The target is a protein from an Ignavibacteria bacterium that contains a transposase IS200-like domain, and the sequence used here may be just one domain of it. The binding site is a mostly helical surface that mixes charged, aromatic and aliphatic side chains.

Target sequence: MTTRKLQPNTNTFYFITFTCYEWISLFEITNLYNYIYECFDHLELQRIYNCGYVIMPNHLHMLVYMAHTERTINKIIGESKRFMAYEIVNRLKKLSRFDLLNVLGESVTQHERRRSTMYLDHRKTLKK

The binder is a nanobody (VHH) of 121 residues, which starts as: QVQLQESGGGLEQPGGSLRLSCATSGVNFDDFILGWYRQAPGKQRELVATFLGSTFASYADFVEGRFTISRDNAKNTVYLQMNGLRPEDTAVYYCHARPRRYRRSDGYDYWGQGTQVTVSS

Co-folded model of the target and the binder:
Amino acid sequence: MTTRKLQPNTNTFYFITFTCYEWISLFEITNLYNYIYECFDHLELQRIYNCGYVIMPNHLHMLVYMAHTERTINKIIGESKRFMAYEIVNRLKKLSRFDLLNVLGESVTQHERRRSTMYLDHRKTLKK
Amino acid sequence: QVQLQESGGGLEQPGGSLRLSCATSGVNFDDFILGWYRQAPGKQRELVATFLGSTFASYADFVEGRFTISRDNAKNTVYLQMNGLRPEDTAVYYCHARPRRYRRSDGYDYWGQGTQVTVSS
């Protein structure tokens, strides 16, 4: 059995964007901003330090520095994405926004039945 | 005054199980992120598991699905269920509390005293 360690791209900068499905202003509609800061805390626990950010009603840009760690940035970002997606659904239910829940549910059905996080997308680039 | 007290460590055989407990006082779970770290002799302290919000948890890759973090808000207690123990899990395990950025801007981290976990045949 091979015990090869994955070589993460660490000790470098990333520019990360989270975008809401179909550019719907889900962050504003759900007032998700406190949970976006929870994601910043999660990244810091994972040794990913925020260098600057812009939070818009329907997307988030951030520049981060990833110190050395054994985890990949994709895995950590995936955790943050799932966390935000779960809370968005909970808040939409509380607001009785069944129109939006139907739109988001249709997206999940079309792309990934096993994943409930399809209404958030992210893109990252490696920067040095 | 924040206080964290670990318990439940001990000696186990490979494949065995342990449940660690962290009794907290002065900790409002809405204001702090709770988690578990470990430190083996001669190594740096490393994150084992942490909460992400109220319903999610994040684990180090070495956990490989064997450990589960949980909490009982009524008892102010955080747990780490450790299954499938291996010799490399031998370490002192620490409970950790970090102030949430959104809730407080001027706190610092708190640590328990640690509980020893030893896995040997």

Residues are numbered sequentially along each chain, without an antibody numbering scheme. All structures and binding effects here are computed rather than measured.

At the start, the binder's CDR3 lies along the target's Asn34 to Leu45, a stretch that CDR1 also touches. CDR2 reaches from the target's His42 across to Phe83 and Tyr86. Every substitution is in the binder and is compared with the working design, the best one so far.

Q: Is Arg100Phe predicted to make this binder stickier to the target?

A: Yes, stickier in the model. In CDR3, Arg100 forms a salt bridge with the target's Glu38. Phenylalanine gives that up and lies against the target's Glu38, Asp41 and His42, while the binder's Tyr102 gains a hydrogen bond to Glu38. Even acidic side chains have carbon stems that a ring can rest on, which may be worth more than an exposed charge pair. Phe100 joins the working design.

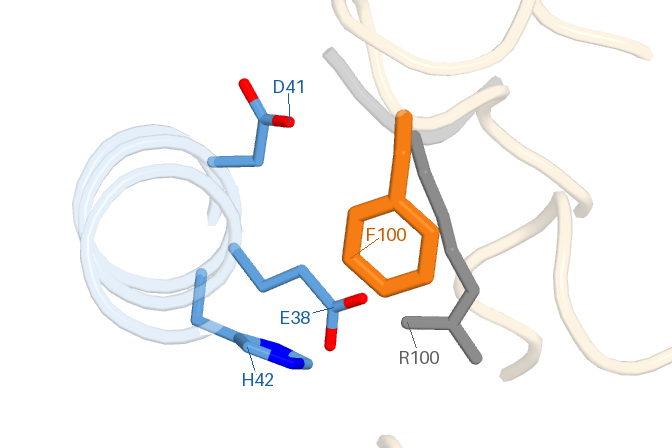
Arg100Phe beside the target's Glu38, Asp41 and His42, with the old side chain in gray, the new one in orange and target residues in blue. The close-ups each come from a single predicted structure, whose polar contacts are dashed; the text goes by what most predictions agree on, which may be fewer bonds.

Q: True or false: Phe56Val would boost the binder's predicted affinity for the target.

A: False; predicted affinity goes down. Phe56, in CDR2, rests against the target's Phe83 and Tyr86, whereas valine only grazes Phe83. The binder's Thr55 also loses touch with Tyr86, and new contacts from its Thr50 and Leu52 do not compensate. Valine is probably too short to cover this aromatic patch. Phe56 stays.

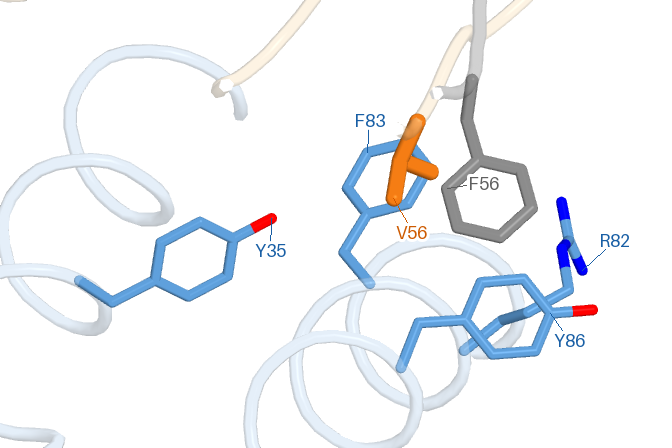
Phe56Val with the target's Tyr35, Arg82, Phe83 and Tyr86.

Q: Evaluate the effect of Leu52Trp/Thr55Arg/Pro99Leu/Arg104Ser on the binder's computed affinity for the target.

A: Computed affinity increases. In CDR2, Trp52 keeps leucine's contacts with the target's His42 and Phe83, and trades Glu79 for Cys39 and Ser80. Arg55 leans on the target's Tyr86 as threonine does, and adds a hydrogen bond to it. CDR3 positions 99 and 104 make no lasting contact before or after, but the binder's Arg98 gains a salt bridge to the target's Asp41. No single substitution can be credited, and all four enter the working design.

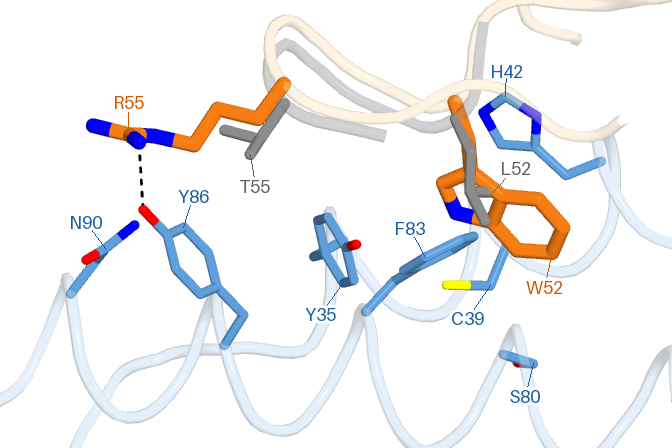
Leu52Trp and Thr55Arg with target residues including Cys39, His42, Ser80, Phe83 and Tyr86.

Q: Does Ser105Gly make the binder stickier in the model?

A: No, it is predicted to be about equally sticky. Neither serine nor glycine at this CDR3 position holds a contact with the target, and any added loop flexibility seems to matter little. Ser105 stays.

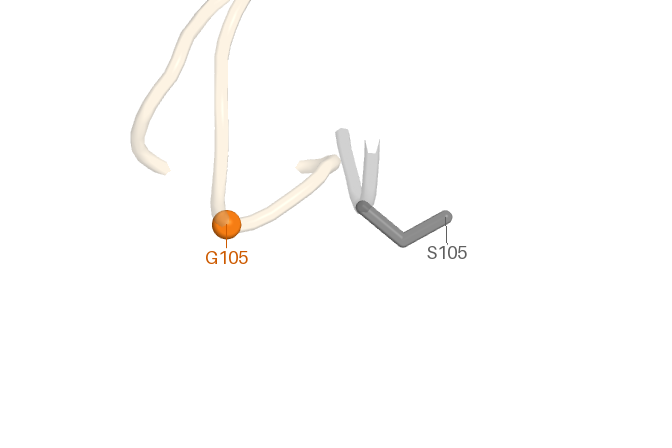
Ser105Gly, with the old binder overlaid on the new pose and no target residue near enough to draw.

Q: True or false: Arg55Lys is expected to boost affinity for the target.

A: False; expected affinity stays level. Lysine keeps this CDR2 position against the target's Tyr86 but loses arginine's hydrogen bond to it. Both side chains are long and positively charged, and the bond itself appears dispensable. Arg55 stays.

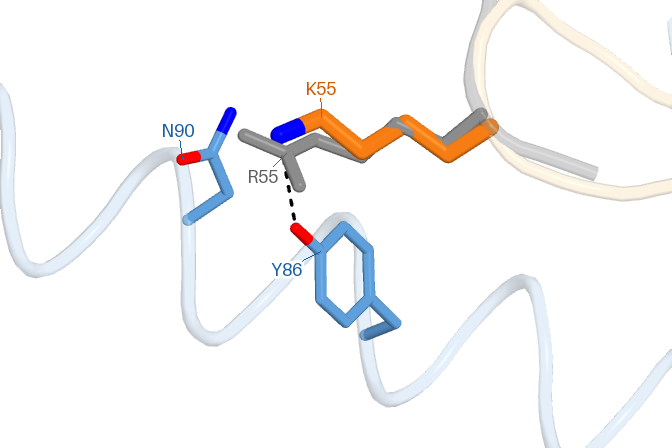
Arg55Lys near the target's Tyr86 and Asn90.

Q: Evaluate the effect of Trp52Leu on predicted affinity.

A: There is no discernible effect on predicted affinity. Restoring leucine in CDR2 drops the contacts with the target's Cys39 and Ser80 but preserves those with His42 and Phe83. Either hydrophobic side chain seems sufficient, so tryptophan alone is unlikely to explain the earlier four-substitution gain. Trp52 stays.

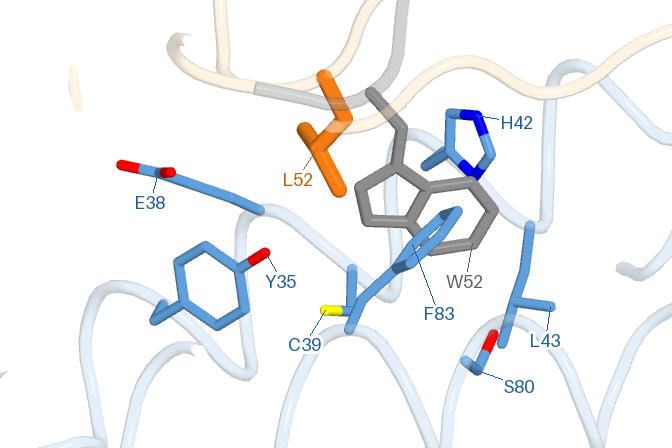
Trp52Leu among target residues including Cys39, His42, Ser80 and Phe83.

Q: Is Phe100Leu predicted to make the binder stickier?

A: No, less sticky in the model. Leucine touches the target's Glu38 and Asp41 just as phenylalanine does from this CDR3 position, so the contact partners do not explain the drop. A flat ring may cover this stretch of helix better than a smaller, branched side chain. Phe100 stays.

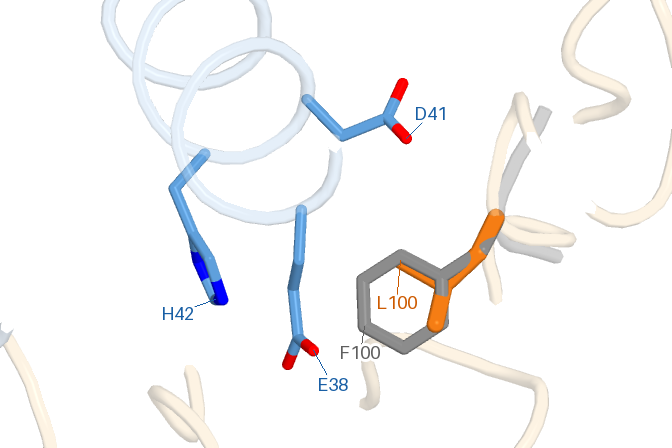
Phe100Leu beside the target's Glu38, Asp41 and His42.

Q: True or false: Arg101His would raise the binder's computed affinity.

A: False; computed affinity stays level. Arg101, in CDR3, forms salt bridges with the target's Asp41 and Glu44, plus a backbone hydrogen bond to Asp41. Histidine loses the salt bridges but keeps the backbone bond, and its side chain both touches and hydrogen-bonds to Asp41. Those contacts may offset the lost charge pairing. Arg101 stays.

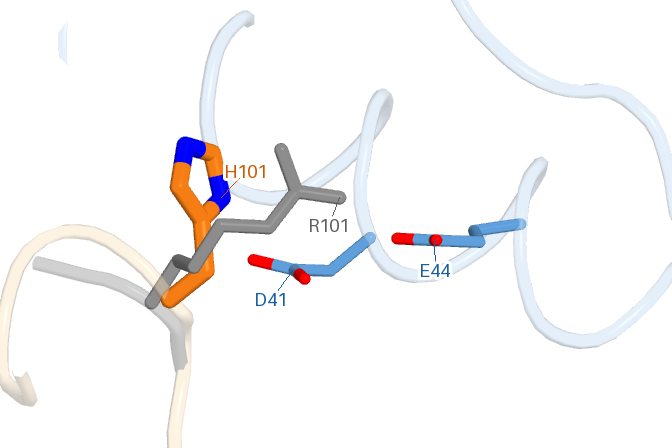
Arg101His with the target's Asp41 and Glu44.

Q: Evaluate the effect of Gly53Ser/Phe56Ile/Ser58Tyr/Phe100Lys on modelled affinity.

A: Modelled affinity decreases sharply. In CDR2, position 53 loses a faint contact with the target's His42, and Ile56 keeps the target's Phe83 but loses Tyr86. Tyr58 retains serine's hydrogen bonds to the target's Gln46, Arg71 and Glu79 while adding packing. In CDR3, Lys100 forms a salt bridge with the target's Glu38 but no longer covers Asp41. Removing the rings at 56 and 100 is a plausible cause, given the single substitutions there, though the blame cannot be apportioned. None is kept.

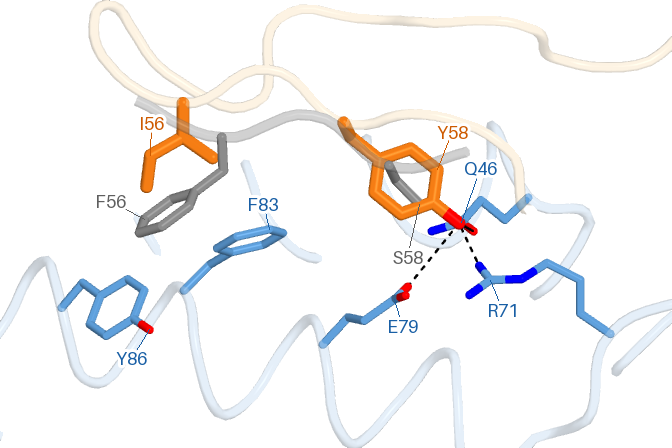
Ser58Tyr and Phe56Ile with the target's Gln46, Arg71, Glu79, Phe83 and Tyr86.

Q: Does Phe100Tyr make the binder stickier, according to the prediction?

A: No, it is predicted to be about equally sticky. Tyrosine preserves this CDR3 position's packing against the target's Glu38 and Asp41, and also touches and hydrogen-bonds to His42. With arginine and leucine both faring worse than phenylalanine, the aromatic ring seems to be what counts, and the hydroxyl optional. Phe100 stays.

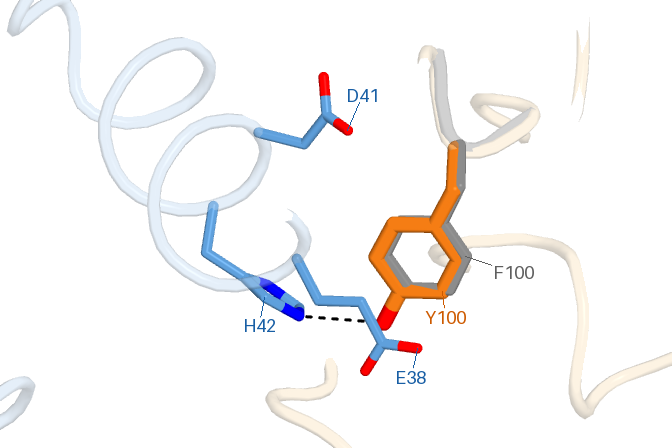
Phe100Tyr beside the target's Glu38, Asp41 and His42.

Q: True or false: Ile33Leu would boost predicted affinity.

A: False; predicted affinity goes down. Both isomers at this CDR1 position touch the target's Asp41, His42 and Leu45, so direct contacts offer no explanation. Elsewhere, packing is lost between the binder's Arg55 and the target's Tyr86, and between the binder's Arg98 and the target's Leu45. Isoleucine's branching close to the backbone may seat the surrounding loops better. Ile33 stays.

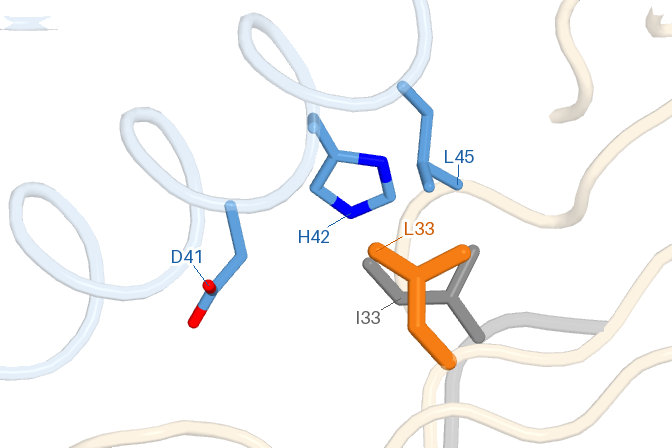
Ile33Leu with the target's Asp41, His42 and Leu45.

Q: Evaluate the effect of Arg98Gly on computed affinity.

A: Computed affinity decreases greatly. Arg98, in CDR3, forms salt bridges with the target's Asp41 and Glu44 and lies against Leu45. Glycine does none of this, and new contacts elsewhere fail to make up for it. Arginine probably suits the spot because its charged tip meets the acids while its long stem covers the leucine, although glycine may also loosen the loop. Arg98 stays.

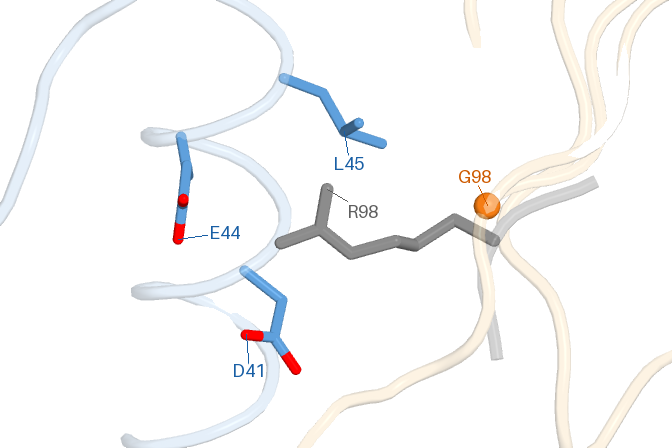
Arg98Gly with the target's Asp41, Glu44 and Leu45.

Q: Is Ser58Gly/Phe100Tyr/Arg101Ser/Tyr102Glu expected to make the binder stickier?

A: No, far less sticky in the model. The binder shifts on the target, and Gly58 in CDR2 loses the hydrogen bonds to the target's Gln46, Arg71 and Glu79. In CDR3, Tyr100 adds a hydrogen bond to the target's His42, while Ser101 hydrogen-bonds to Asp41 but forms no salt bridges. Glu102 leaves the target's Glu38, possibly repelled by the like charge, and touches the target's Tyr37 instead. Because Phe100Tyr alone makes little difference, the loss likely comes from among the other three. None is kept.

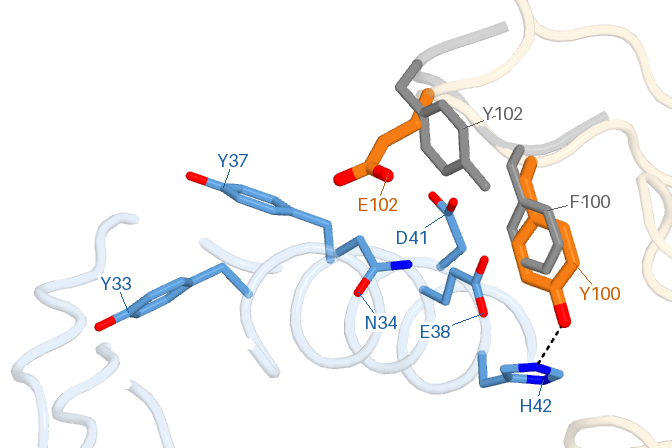
Phe100Tyr and Tyr102Glu with target residues including Tyr37, Glu38, Asp41 and His42.

Q: True or false: Phe51Tyr would boost the binder's modelled affinity.

A: True, modelled affinity goes up. Phe51, in CDR2, only brushes the target's His42, and tyrosine makes no lasting contact, so the benefit appears indirect. The binder's Thr50 now touches and hydrogen-bonds to His42, and its Trp52 trades the target's Ser80 for Tyr35. The added hydroxyl may adjust how CDR2 presents these neighbors. Tyr51 joins the working design.

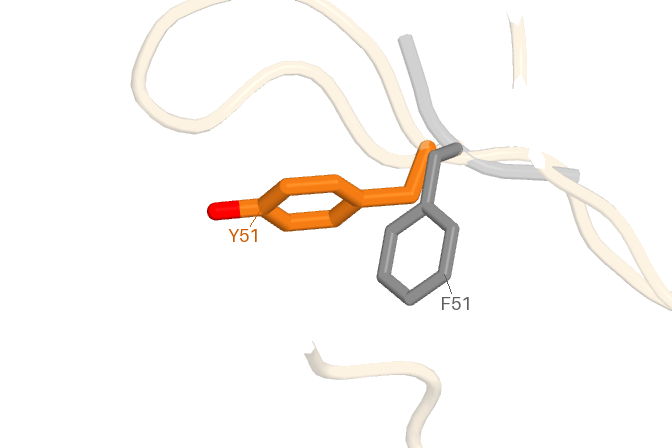
Phe51Tyr, with no target residue close enough to draw.

Q: Evaluate the effect of Ile33Leu/Phe100Ile/Tyr102Phe/Asp109Lys on predicted affinity.

A: Predicted affinity decreases steeply. Leu33 in CDR1 loses the target's His42, and Ile100 in CDR3 keeps the target's Glu38 but loses Asp41. Also in CDR3, Phe102 lacks the hydroxyl to bond with Glu38 and moves from the target's Asn34 and Glu38 to its Tyr37, Phe40 and Tyr53. Position 109 swaps a glancing contact with the target's Leu45 for one with Glu44. Ile33Leu is already unfavorable alone, and losing the ring at 100 may add to that, but the individual shares are unknown. None is kept.

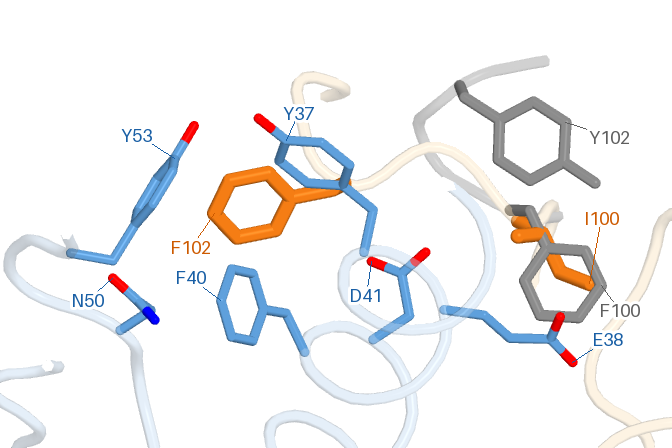
Tyr102Phe and Phe100Ile with target residues including Tyr37, Glu38, Phe40, Asp41 and Tyr53, the old binder overlaid on the new pose.

The best design overall carries Phe51Tyr/Leu52Trp/Thr55Arg/Pro99Leu/Arg100Phe/Arg104Ser. It is predicted to bind far better than the starting nanobody, and its interface is modelled with confidence.

Final sequence: QVQLQESGGGLEQPGGSLRLSCATSGVNFDDFILGWYRQAPGKQRELVATYWGSRFASYADFVEGRFTISRDNAKNTVYLQMNGLRPEDTAVYYCHARLFRYRSSDGYDYWGQGTQVTVSS

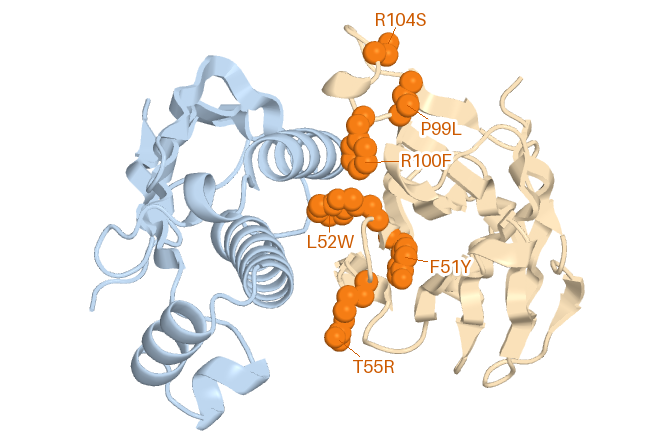
The whole final complex, with the target in pale blue, the binder in pale orange and side chains that differ from the start as orange spheres.

The predictions favor a binder that covers the target's helix from Glu38 to Leu45 with both charge and packing. That means arginine at binder position 98 for the target's Asp41, Glu44 and Leu45, phenylalanine or tyrosine at 100 over Glu38 and Asp41, and isoleucine at 33. In CDR2, they favor phenylalanine at 56 against the target's Phe83, tryptophan or leucine at 52 against His42 and Phe83, and tyrosine at 51 in a supporting role.

The binder's Ser58 and framework Asp61 supply polar contacts around the target's Arg71, and its Tyr102 bonds to the target's Glu38, though none of these is tested alone. There is latitude for lysine at binder position 55, histidine at 101 and glycine at 105. The predictions argue against removing the rings at 56 and 100, stripping the side chain from 98, or putting leucine at 33. Even on this acidic helix, they prefer a ring at 100 to another positive charge.